The target surface covered by this nanobody combines a methionine-bearing strand, a neighbouring helical stretch and nearby loops, offering greasy side chains, exposed backbone and scattered charges. It belongs to TsaE, a tRNA threonylcarbamoyladenosine biosynthesis protein from Candidatus Uhrbacteria.

Target sequence: MISNSLEQTKQIAHEFASTLVGGDVVFLEGDLGAGKTTFVQGILEAFGYTEPVRSPTFSIMNMYAIVNHPTIERVIHLDFYRFETPEEIRSLGLEEMMEDKKNVFLIEWPEKGLEKESGIRYTKRIKFTALGDKTREIFF

Starting nanobody: QVQLQESGGGLVQPGGSLRLSCAASGDVSSIFKIGWYRQSPGKQRELVATIFRGPNGDHVYSVKGRFTISRENAKNAWYLQMNSLKPEDTGVYYCHAVTLRLRNSWGQGTQVTVSS

This is the structural model for those sequences.
Amino acid sequence: MISNSLEQTKQIAHEFASTLVGGDVVFLEGDLGAGKTTFVQGILEAFGYTEPVRSPTFSIMNMYAIVNHPTIERVIHLDFYRFETPEEIRSLGLEEMMEDKKNVFLIEWPEKGLEKESGIRYTKRIKFTALGDKTREIFF
Amino acid sequence: QVQLQESGGGLVQPGGSLRLSCAASGDVSSIFKIGWYRQSPGKQRELVATIFRGPNGDHVYSVKGRFTISRENAKNAWYLQMNSLKPEDTGVYYCHAVTLRLRNSWGQGTQVTVSS
């Protein structure tokens, strides 16, 4: 799908959010500035969260309580950009949290989580490509 | 470098409660995550509860609703409150820290035994 604005990216995210169920692990692939964090904002807005979403590149993890969804109670927003080894990822204890079917994971820079020693699995994979200053391709 | 010391383990009857403590020293301000893990006889170490530092406050996650993790900033200490204990909760409980530089440290563990 093609997006020509932040608002179009959020609208696409609103539609995608309707497909999410508890236990989903979503890999968000793409370069810096490709629209990943804006897409996460759109998902969280669809779940009723109205505060600004910040990229977790430096904080590593942000969690959001979801109060008005039949199966989802928590969204965990992660960024693996700063990780260098599978051991570092495993130290976060994510495997047990991913087995909880009331959690949804949104993972930016997931490439390091693809190594089997990291213990990370995905259910959905989205690729973001910047095509121009305001234009993004969002591939499902 | 972070050093961790657990305390508060012991023998408890089924249905009882314990509060484990994890005291941290060293580069404590760099701690991003504290986790409580347990190792039952013959099993691998598993997560029990964790607390992460976020920009708008701490994020808490517990695998079992009977267990609650909390932090006391003034003492550089974290607690695991364990309620309604069962024999399957028997094991060695470890405190684990991950820093913002993604270095991690383990405590030595404290034994919890749930037996009548």

However believable they look, all structures and binding effects here are computed, not measured. Numbering runs sequentially along each chain, without an antibody scheme. Each design mutates the best design so far and is compared with it.

## Design 1

In CDR1, the nanobody's Phe32 rests against the target's Ile60. What does changing phenylalanine 32 to tyrosine do to complex formation?

It is predicted to be strongly disfavoured, with no reliable binding pose. The added hydroxyl may be awkward to accommodate beside a greasy partner.

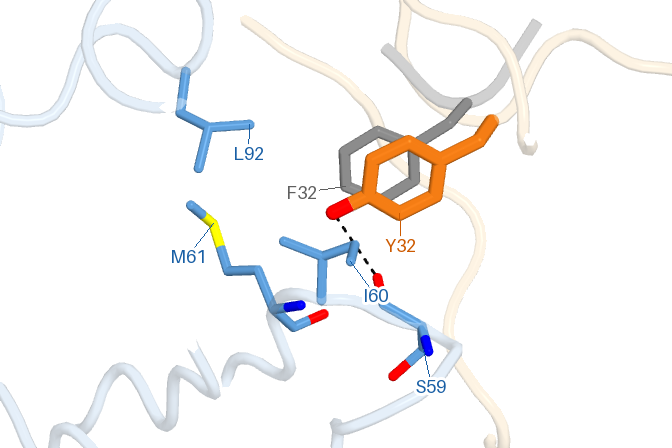
Phenylalanine 32 to tyrosine near Ile60 and Met61, with the old side chain gray, the new one orange and target residues blue. Throughout, dashed lines are the polar contacts of just the one model drawn; the description keeps to bonds found in a majority of the models.

## Design 2

Lys33 in CDR1 hydrogen-bonds to the target's Ser91 backbone and lies against Leu92, while Pro55 in CDR2 grazes its Ser59 and Asn62. Would you agree that lysine 33 to leucine with proline 55 to glycine makes a better binder?

Disagree; predicted binding is far worse, and the pose is uncertain. Leucine has no side-chain hydrogen-bond donor and glycine loosens the loop, so either could be responsible.

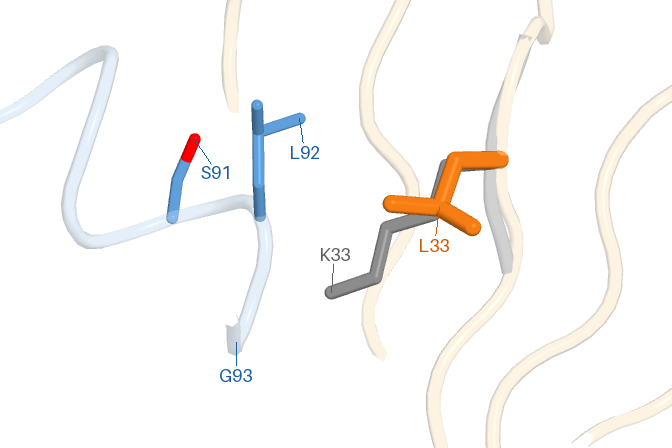
Lysine 33 to leucine, overlaid on the earlier pose near the target's Ser91 and Leu92.

## Design 3

Phe52 in CDR2 sits against the target's Met61 and Met63. Does phenylalanine 52 to tryptophan impair binding?

No; predicted binding is about the same. The larger ring keeps both methionines and reaches the target's Leu92 and Leu94, but the extra contact brings no clear gain. The starting design stays.

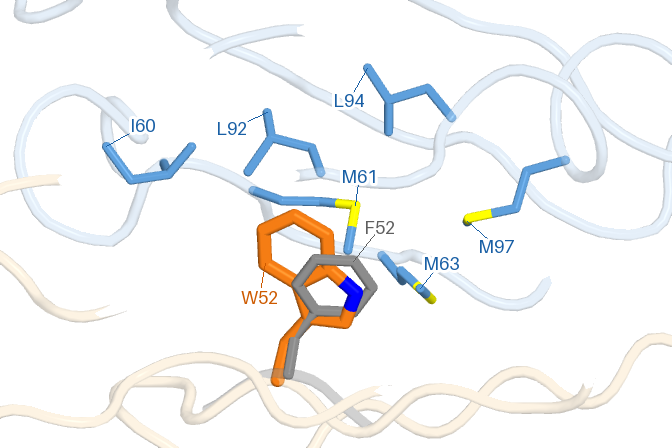
Phenylalanine 52 to tryptophan among the target's Met61, Met63, Leu92 and Leu94.

## Design 4

How does complex formation respond if the same methionine contact is changed by phenylalanine 52 to leucine?

It is predicted to be heavily disfavoured, and no convincing pose emerges. Greasiness alone seems insufficient: methionines pack well on broad aromatic faces, which leucine lacks.

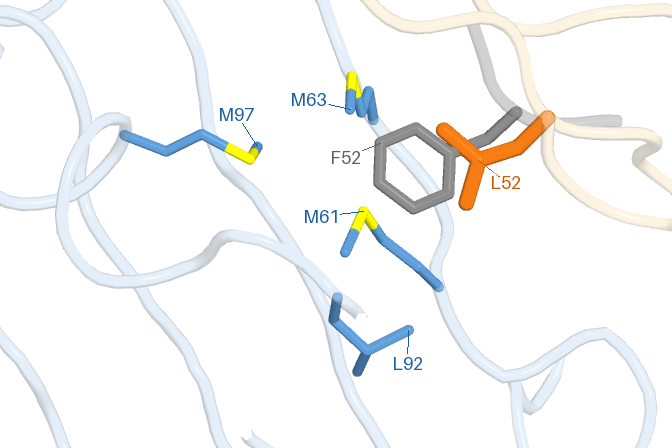
Phenylalanine 52 to leucine beside the target's Met61 and Met63.

## Design 5

Phenylalanine 32 to tryptophan alters the contact with the target's Ile60, and phenylalanine 52 to tyrosine alters the one with its methionines. Is this variant a better binder?

No, it is expected to bind much worse, with no dependable pose. Extra bulk at 32 or a hydroxyl among the methionines could be at fault; the pairing cannot separate them.

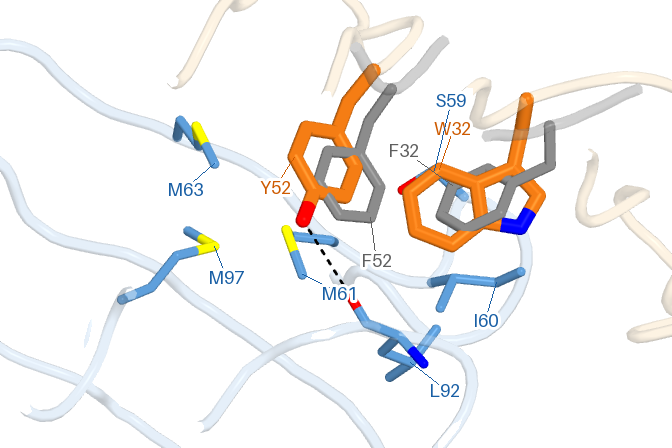
Phenylalanine 32 to tryptophan and phenylalanine 52 to tyrosine near the target's Ile60, Met61 and Met63.

## Design 6

Leu102 in CDR3 leans on the target's Phe83 and Glu88, and Phe52 on its methionines. Do phenylalanine 52 to histidine and leucine 102 to glycine impair binding?

Yes, severely in the prediction, which settles on no clear pose. Both mutations remove nonpolar surface, plausibly weakening two patches at once.

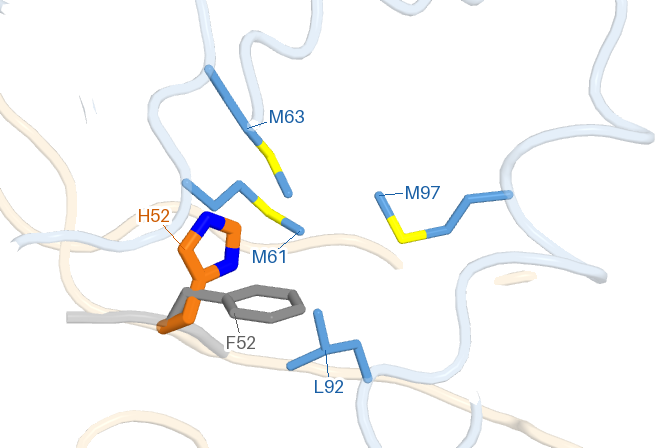
Phenylalanine 52 to histidine, overlaid on the earlier pose near the target's Met61 and Met63.

## Design 7

Phe32 touches the target's Ile60, and Lys33 its Ser91 and Leu92. What follows for the complex from phenylalanine 32 to tryptophan with lysine 33 to serine?

Its formation is predicted to be strongly disfavoured, leaving the pose unresolved. Serine is probably too short for lysine's backbone hydrogen bond, though the tryptophan may contribute too.

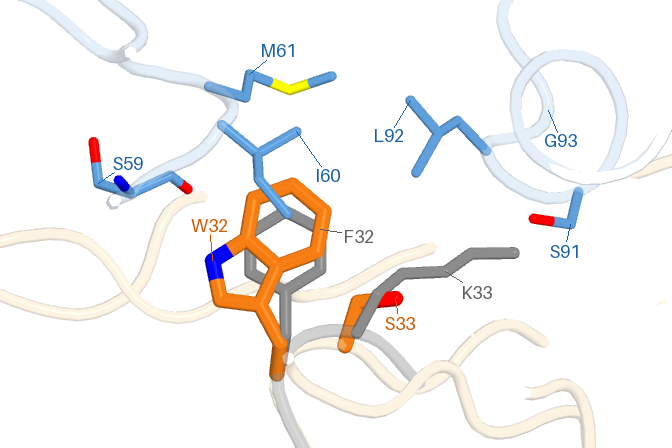
Phenylalanine 32 to tryptophan and lysine 33 to serine, overlaid on the earlier pose near the target's Ile60, Ser91 and Leu92.

## Design 8

Pro55 only brushes the target's Ser59 and Asn62, as Asn104 in CDR3 does its Ser91. Suppose someone claims that proline 55 to alanine with asparagine 104 to histidine binds better. Do you agree?

Disagree; modelled binding is far worse and lacks a trustworthy pose. Such light contacts do not explain the drop, although proline may help shape CDR2.

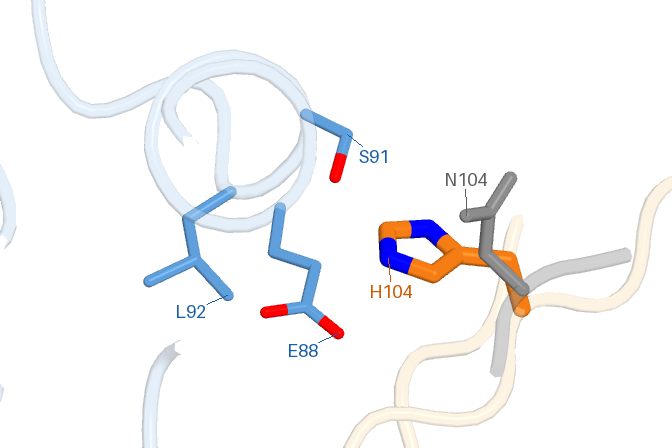
Asparagine 104 to histidine near the target's Glu88 and Ser91.

## Design 9

Leu100 in CDR3 hydrogen-bonds through its backbone to the target's Arg82, and Phe32 meets Ile60. Is binding impaired by phenylalanine 32 to arginine with leucine 100 to phenylalanine?

Yes, predicted binding is worse, with no firm pose. A charge beside isoleucine is a plausible cost, but neither mutation is isolated.

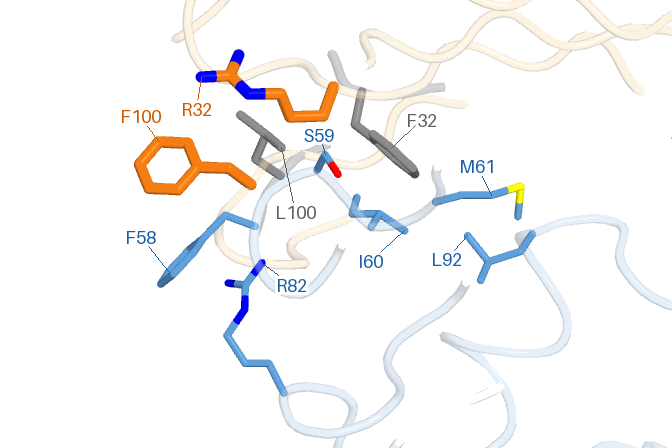
Phenylalanine 32 to arginine and leucine 100 to phenylalanine near the target's Ile60 and Arg82.

## Design 10

Next to the methionine-bound Phe52, the nanobody's Arg53 has no lasting target contact. How do phenylalanine 52 to arginine and arginine 53 to glycine affect complex formation?

It is predicted to be greatly disfavoured, and no pose is well supported. Placing charge in a greasy patch is probably costly, and glycine may also slacken CDR2.

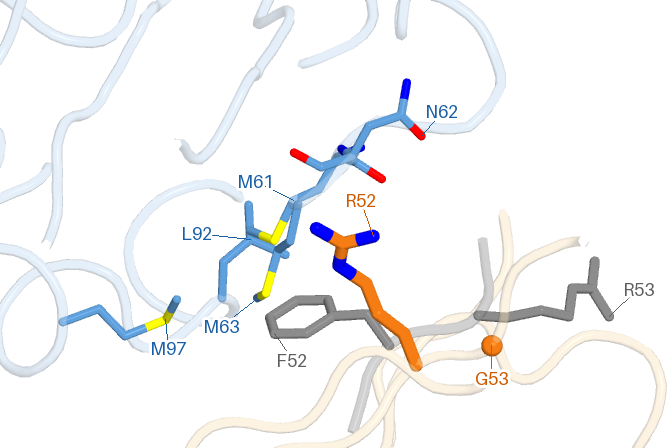
Phenylalanine 52 to arginine and arginine 53 to glycine, overlaid on the earlier pose near the target's Met61 and Met63.

## Design 11

Lys33 engages the target's Ser91 and Leu92, whereas Gly54 in CDR2 has no consistent partner. Would you agree that lysine 33 to arginine with glycine 54 to serine binds better?

Disagree; predicted binding is about equal, so neither mutation is kept. Arg33 hydrogen-bonds to the backbones of both Ser91 and Leu92 and still lies against Leu92, which the nanobody's Phe32 now also reaches. Ser54 skims the target's Ser59, Met61 and Asn62. A long, positively charged donor seems to preserve lysine's role.

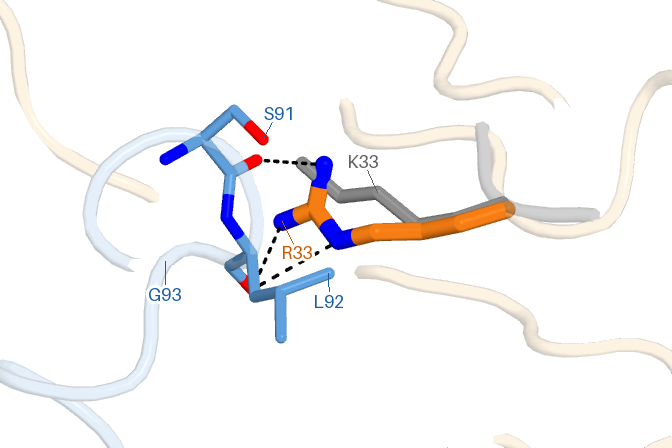
Lysine 33 to arginine beside the target's Ser91, Leu92 and Gly93.

## Design 12

Does phenylalanine 52 to histidine, on its own at the target's Met61 and Met63, impair binding?

Yes, predicted binding falls sharply, without a credible pose. This mutation alone could therefore account for design 6. A smaller, polar ring apparently suits the methionines poorly.

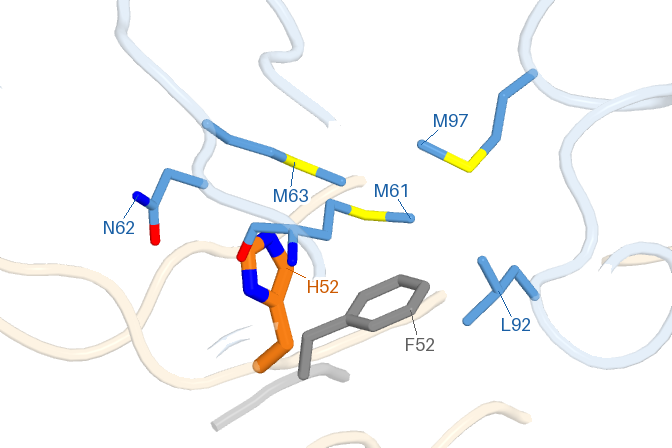
Phenylalanine 52 to histidine beside the target's Met61 and Met63.

## Design 13

Lys33 bonds to the target's Ser91 backbone, and Pro55 lightly meets its Ser59 and Asn62. What happens to the complex with lysine 33 to tryptophan and proline 55 to glutamate?

Its formation is predicted to be strongly disfavoured, and the pose is doubtful. A rigid ring may fail to reach the backbone as lysine does, but the lost proline is also a suspect.

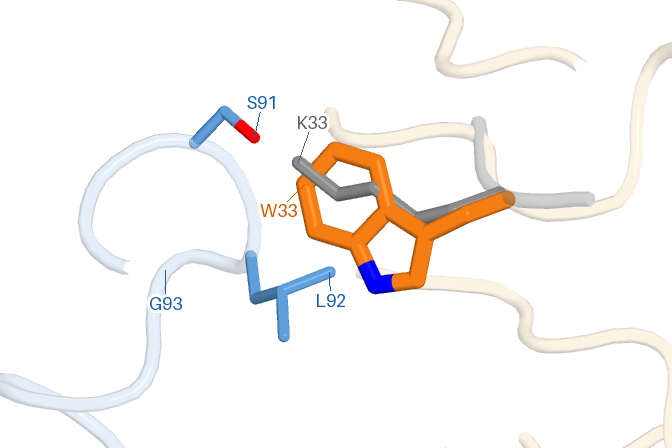
Lysine 33 to tryptophan, overlaid on the earlier pose near the target's Ser91 and Leu92.

## Design 14

Leu102 nestles against the target's Phe83 and Glu88. Does leucine 102 to tyrosine make a better binder?

No, it is expected to bind far worse, with no reliable pose. The site may be too tight for a long, hydroxyl-tipped ring.

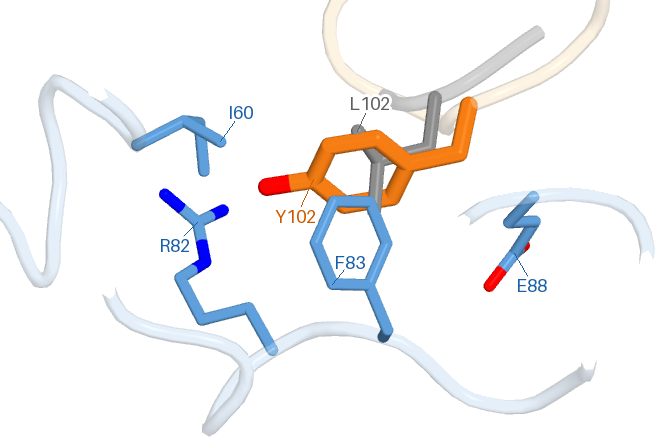
Leucine 102 to tyrosine near the target's Phe83 and Glu88.

## Design 15

Phe32 contacts the target's Ile60, and the Leu100 backbone bonds to its Arg82. Do phenylalanine 32 to tyrosine and leucine 100 to phenylalanine impair binding?

Yes, predicted binding is worse, although a pose does emerge. Tyr32 lies against the target's Ser59 and Ile60 and hydrogen-bonds to the Ser59 and Met61 backbones. Phe100 keeps the Arg82 bond, and Pro55 settles against the target's Arg54 and Asn62. These added contacts do not explain the decline; the new hydrogen bonds may fail to repay the cost of stripping water from the hydroxyl.

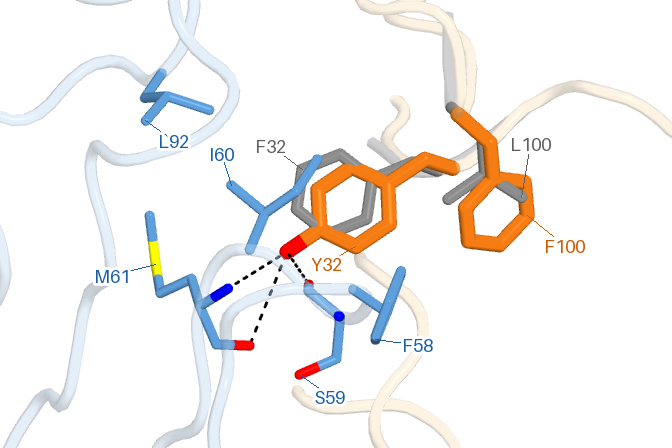
Phenylalanine 32 to tyrosine and leucine 100 to phenylalanine, with the target's Ser59, Ile60 and Met61.

## Design 16

At those same contacts with the target's Ile60 and Arg82, what do phenylalanine 32 to tryptophan and leucine 100 to glutamate do to complex formation?

It is predicted to be favoured, and this becomes the best design so far. Trp32 spans the target's Ile60, Met61 and Leu92, while Glu100 retains the backbone bond to Arg82. The nanobody's Tyr37 gains a hydrogen bond to the target's Gly93 backbone and Pro55 rests on Asn62, though Val98 leaves Ser91.

Broader nonpolar packing and an acid near arginine could both help, but no salt bridge is seen and neither mutation is isolated. Trp32 also appears in designs 5 and 7, whose losses may stem from their other mutations.

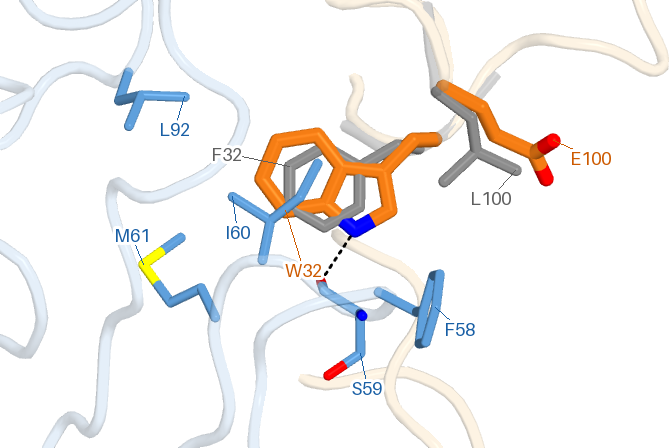
Phenylalanine 32 to tryptophan and leucine 100 to glutamate, with the target's Ile60, Met61 and Leu92.

## Design 17

With Trp32 and Glu100 in place, Phe52 still rests on the target's Met61 and Met63. Would you agree that phenylalanine 52 to tryptophan binds better?

Agree; predicted binding improves, and the mutation is carried forward. Trp52 keeps both methionines and hydrogen-bonds to the Met61 backbone, while the nanobody's His59 gains contact with the target's Asn62. The same mutation is neutral in design 3, so the new background may position the ring to make this bond.

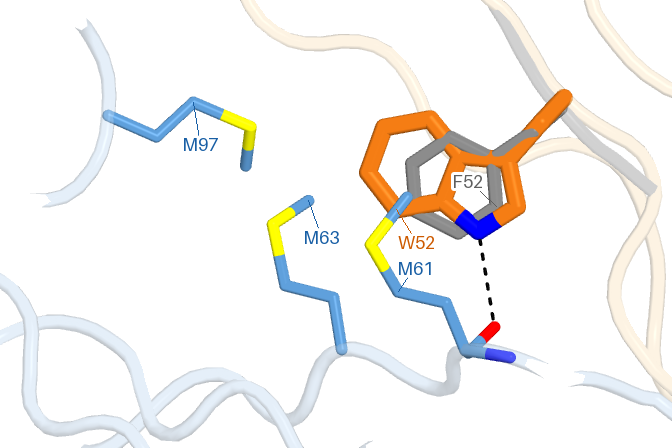
Phenylalanine 52 to tryptophan against the target's Met61, Met63 and Met97.

## Design 18

In the best design so far, Asn104 presses against the target's Ser91. Does asparagine 104 to threonine impair binding?

No; predicted binding is roughly unchanged, and the mutation is not kept. Thr104 only grazes Ser91, Tyr37 loses its hydrogen bonds to the target's Ser91 and Gly93 backbones, and Leu102 slips off Arg82. These contacts may contribute little.

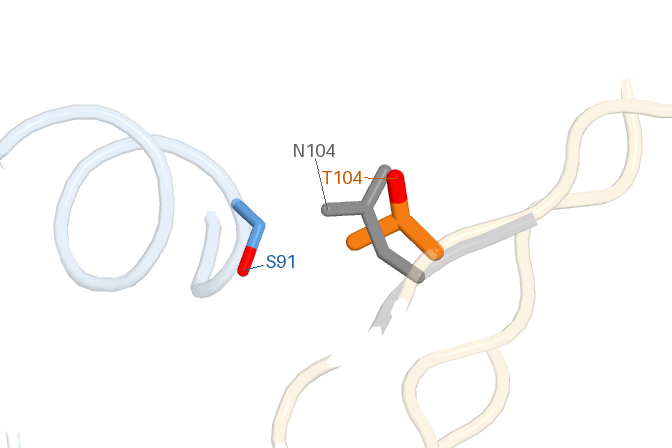
Asparagine 104 to threonine beside the target's Ser91.

## What the target asks for

Design 17 is the best overall, carrying Trp32, Trp52 and Glu100. It is predicted to bind far better than the starting nanobody, with moderate confidence in the modelled interface.

Final nanobody: QVQLQESGGGLVQPGGSLRLSCAASGDVSSIWKIGWYRQSPGKQRELVATIWRGPNGDHVYSVKGRFTISRENAKNAWYLQMNSLKPEDTGVYYCHAVTERLRNSWGQGTQVTVSS

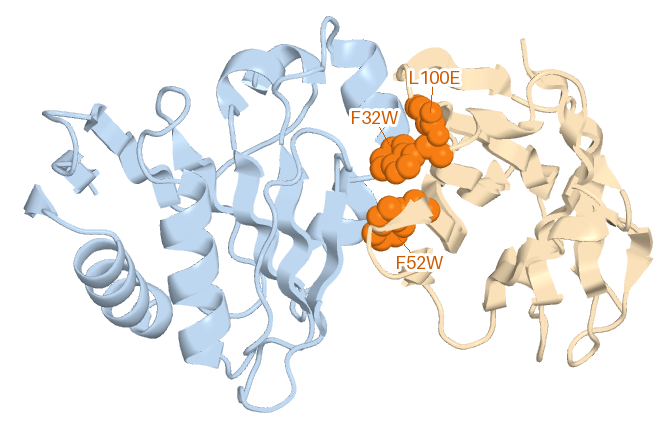
The final complex, with the target pale blue, the nanobody pale orange and side chains that differ from the start as orange spheres.

The predictions favour large, mostly nonpolar aromatics over the target's Ile60, Met61, Met63 and Leu92: tryptophan at nanobody position 32, accompanied by glutamate at 100, and in that setting tryptophan at 52. They favour a long donor at 33, lysine or arginine, reaching the target's backbone around Ser91 and Leu92, and leucine at 102 against its Phe83 and Glu88. The nanobody's Leu47 and Tyr61, never mutated, complete the interface at the target's Glu96, Arg74, Met97 and Asp100.

The predictions argue against leucine or histidine at 52 and tyrosine at 32 or 102. Tyrosine or arginine at 52, arginine at 32 and replacements of Pro55 also fare poorly, though only in combinations. Additional contacts alone do not guarantee better predicted binding, and a neutral mutation can be worth retesting once other positions have changed.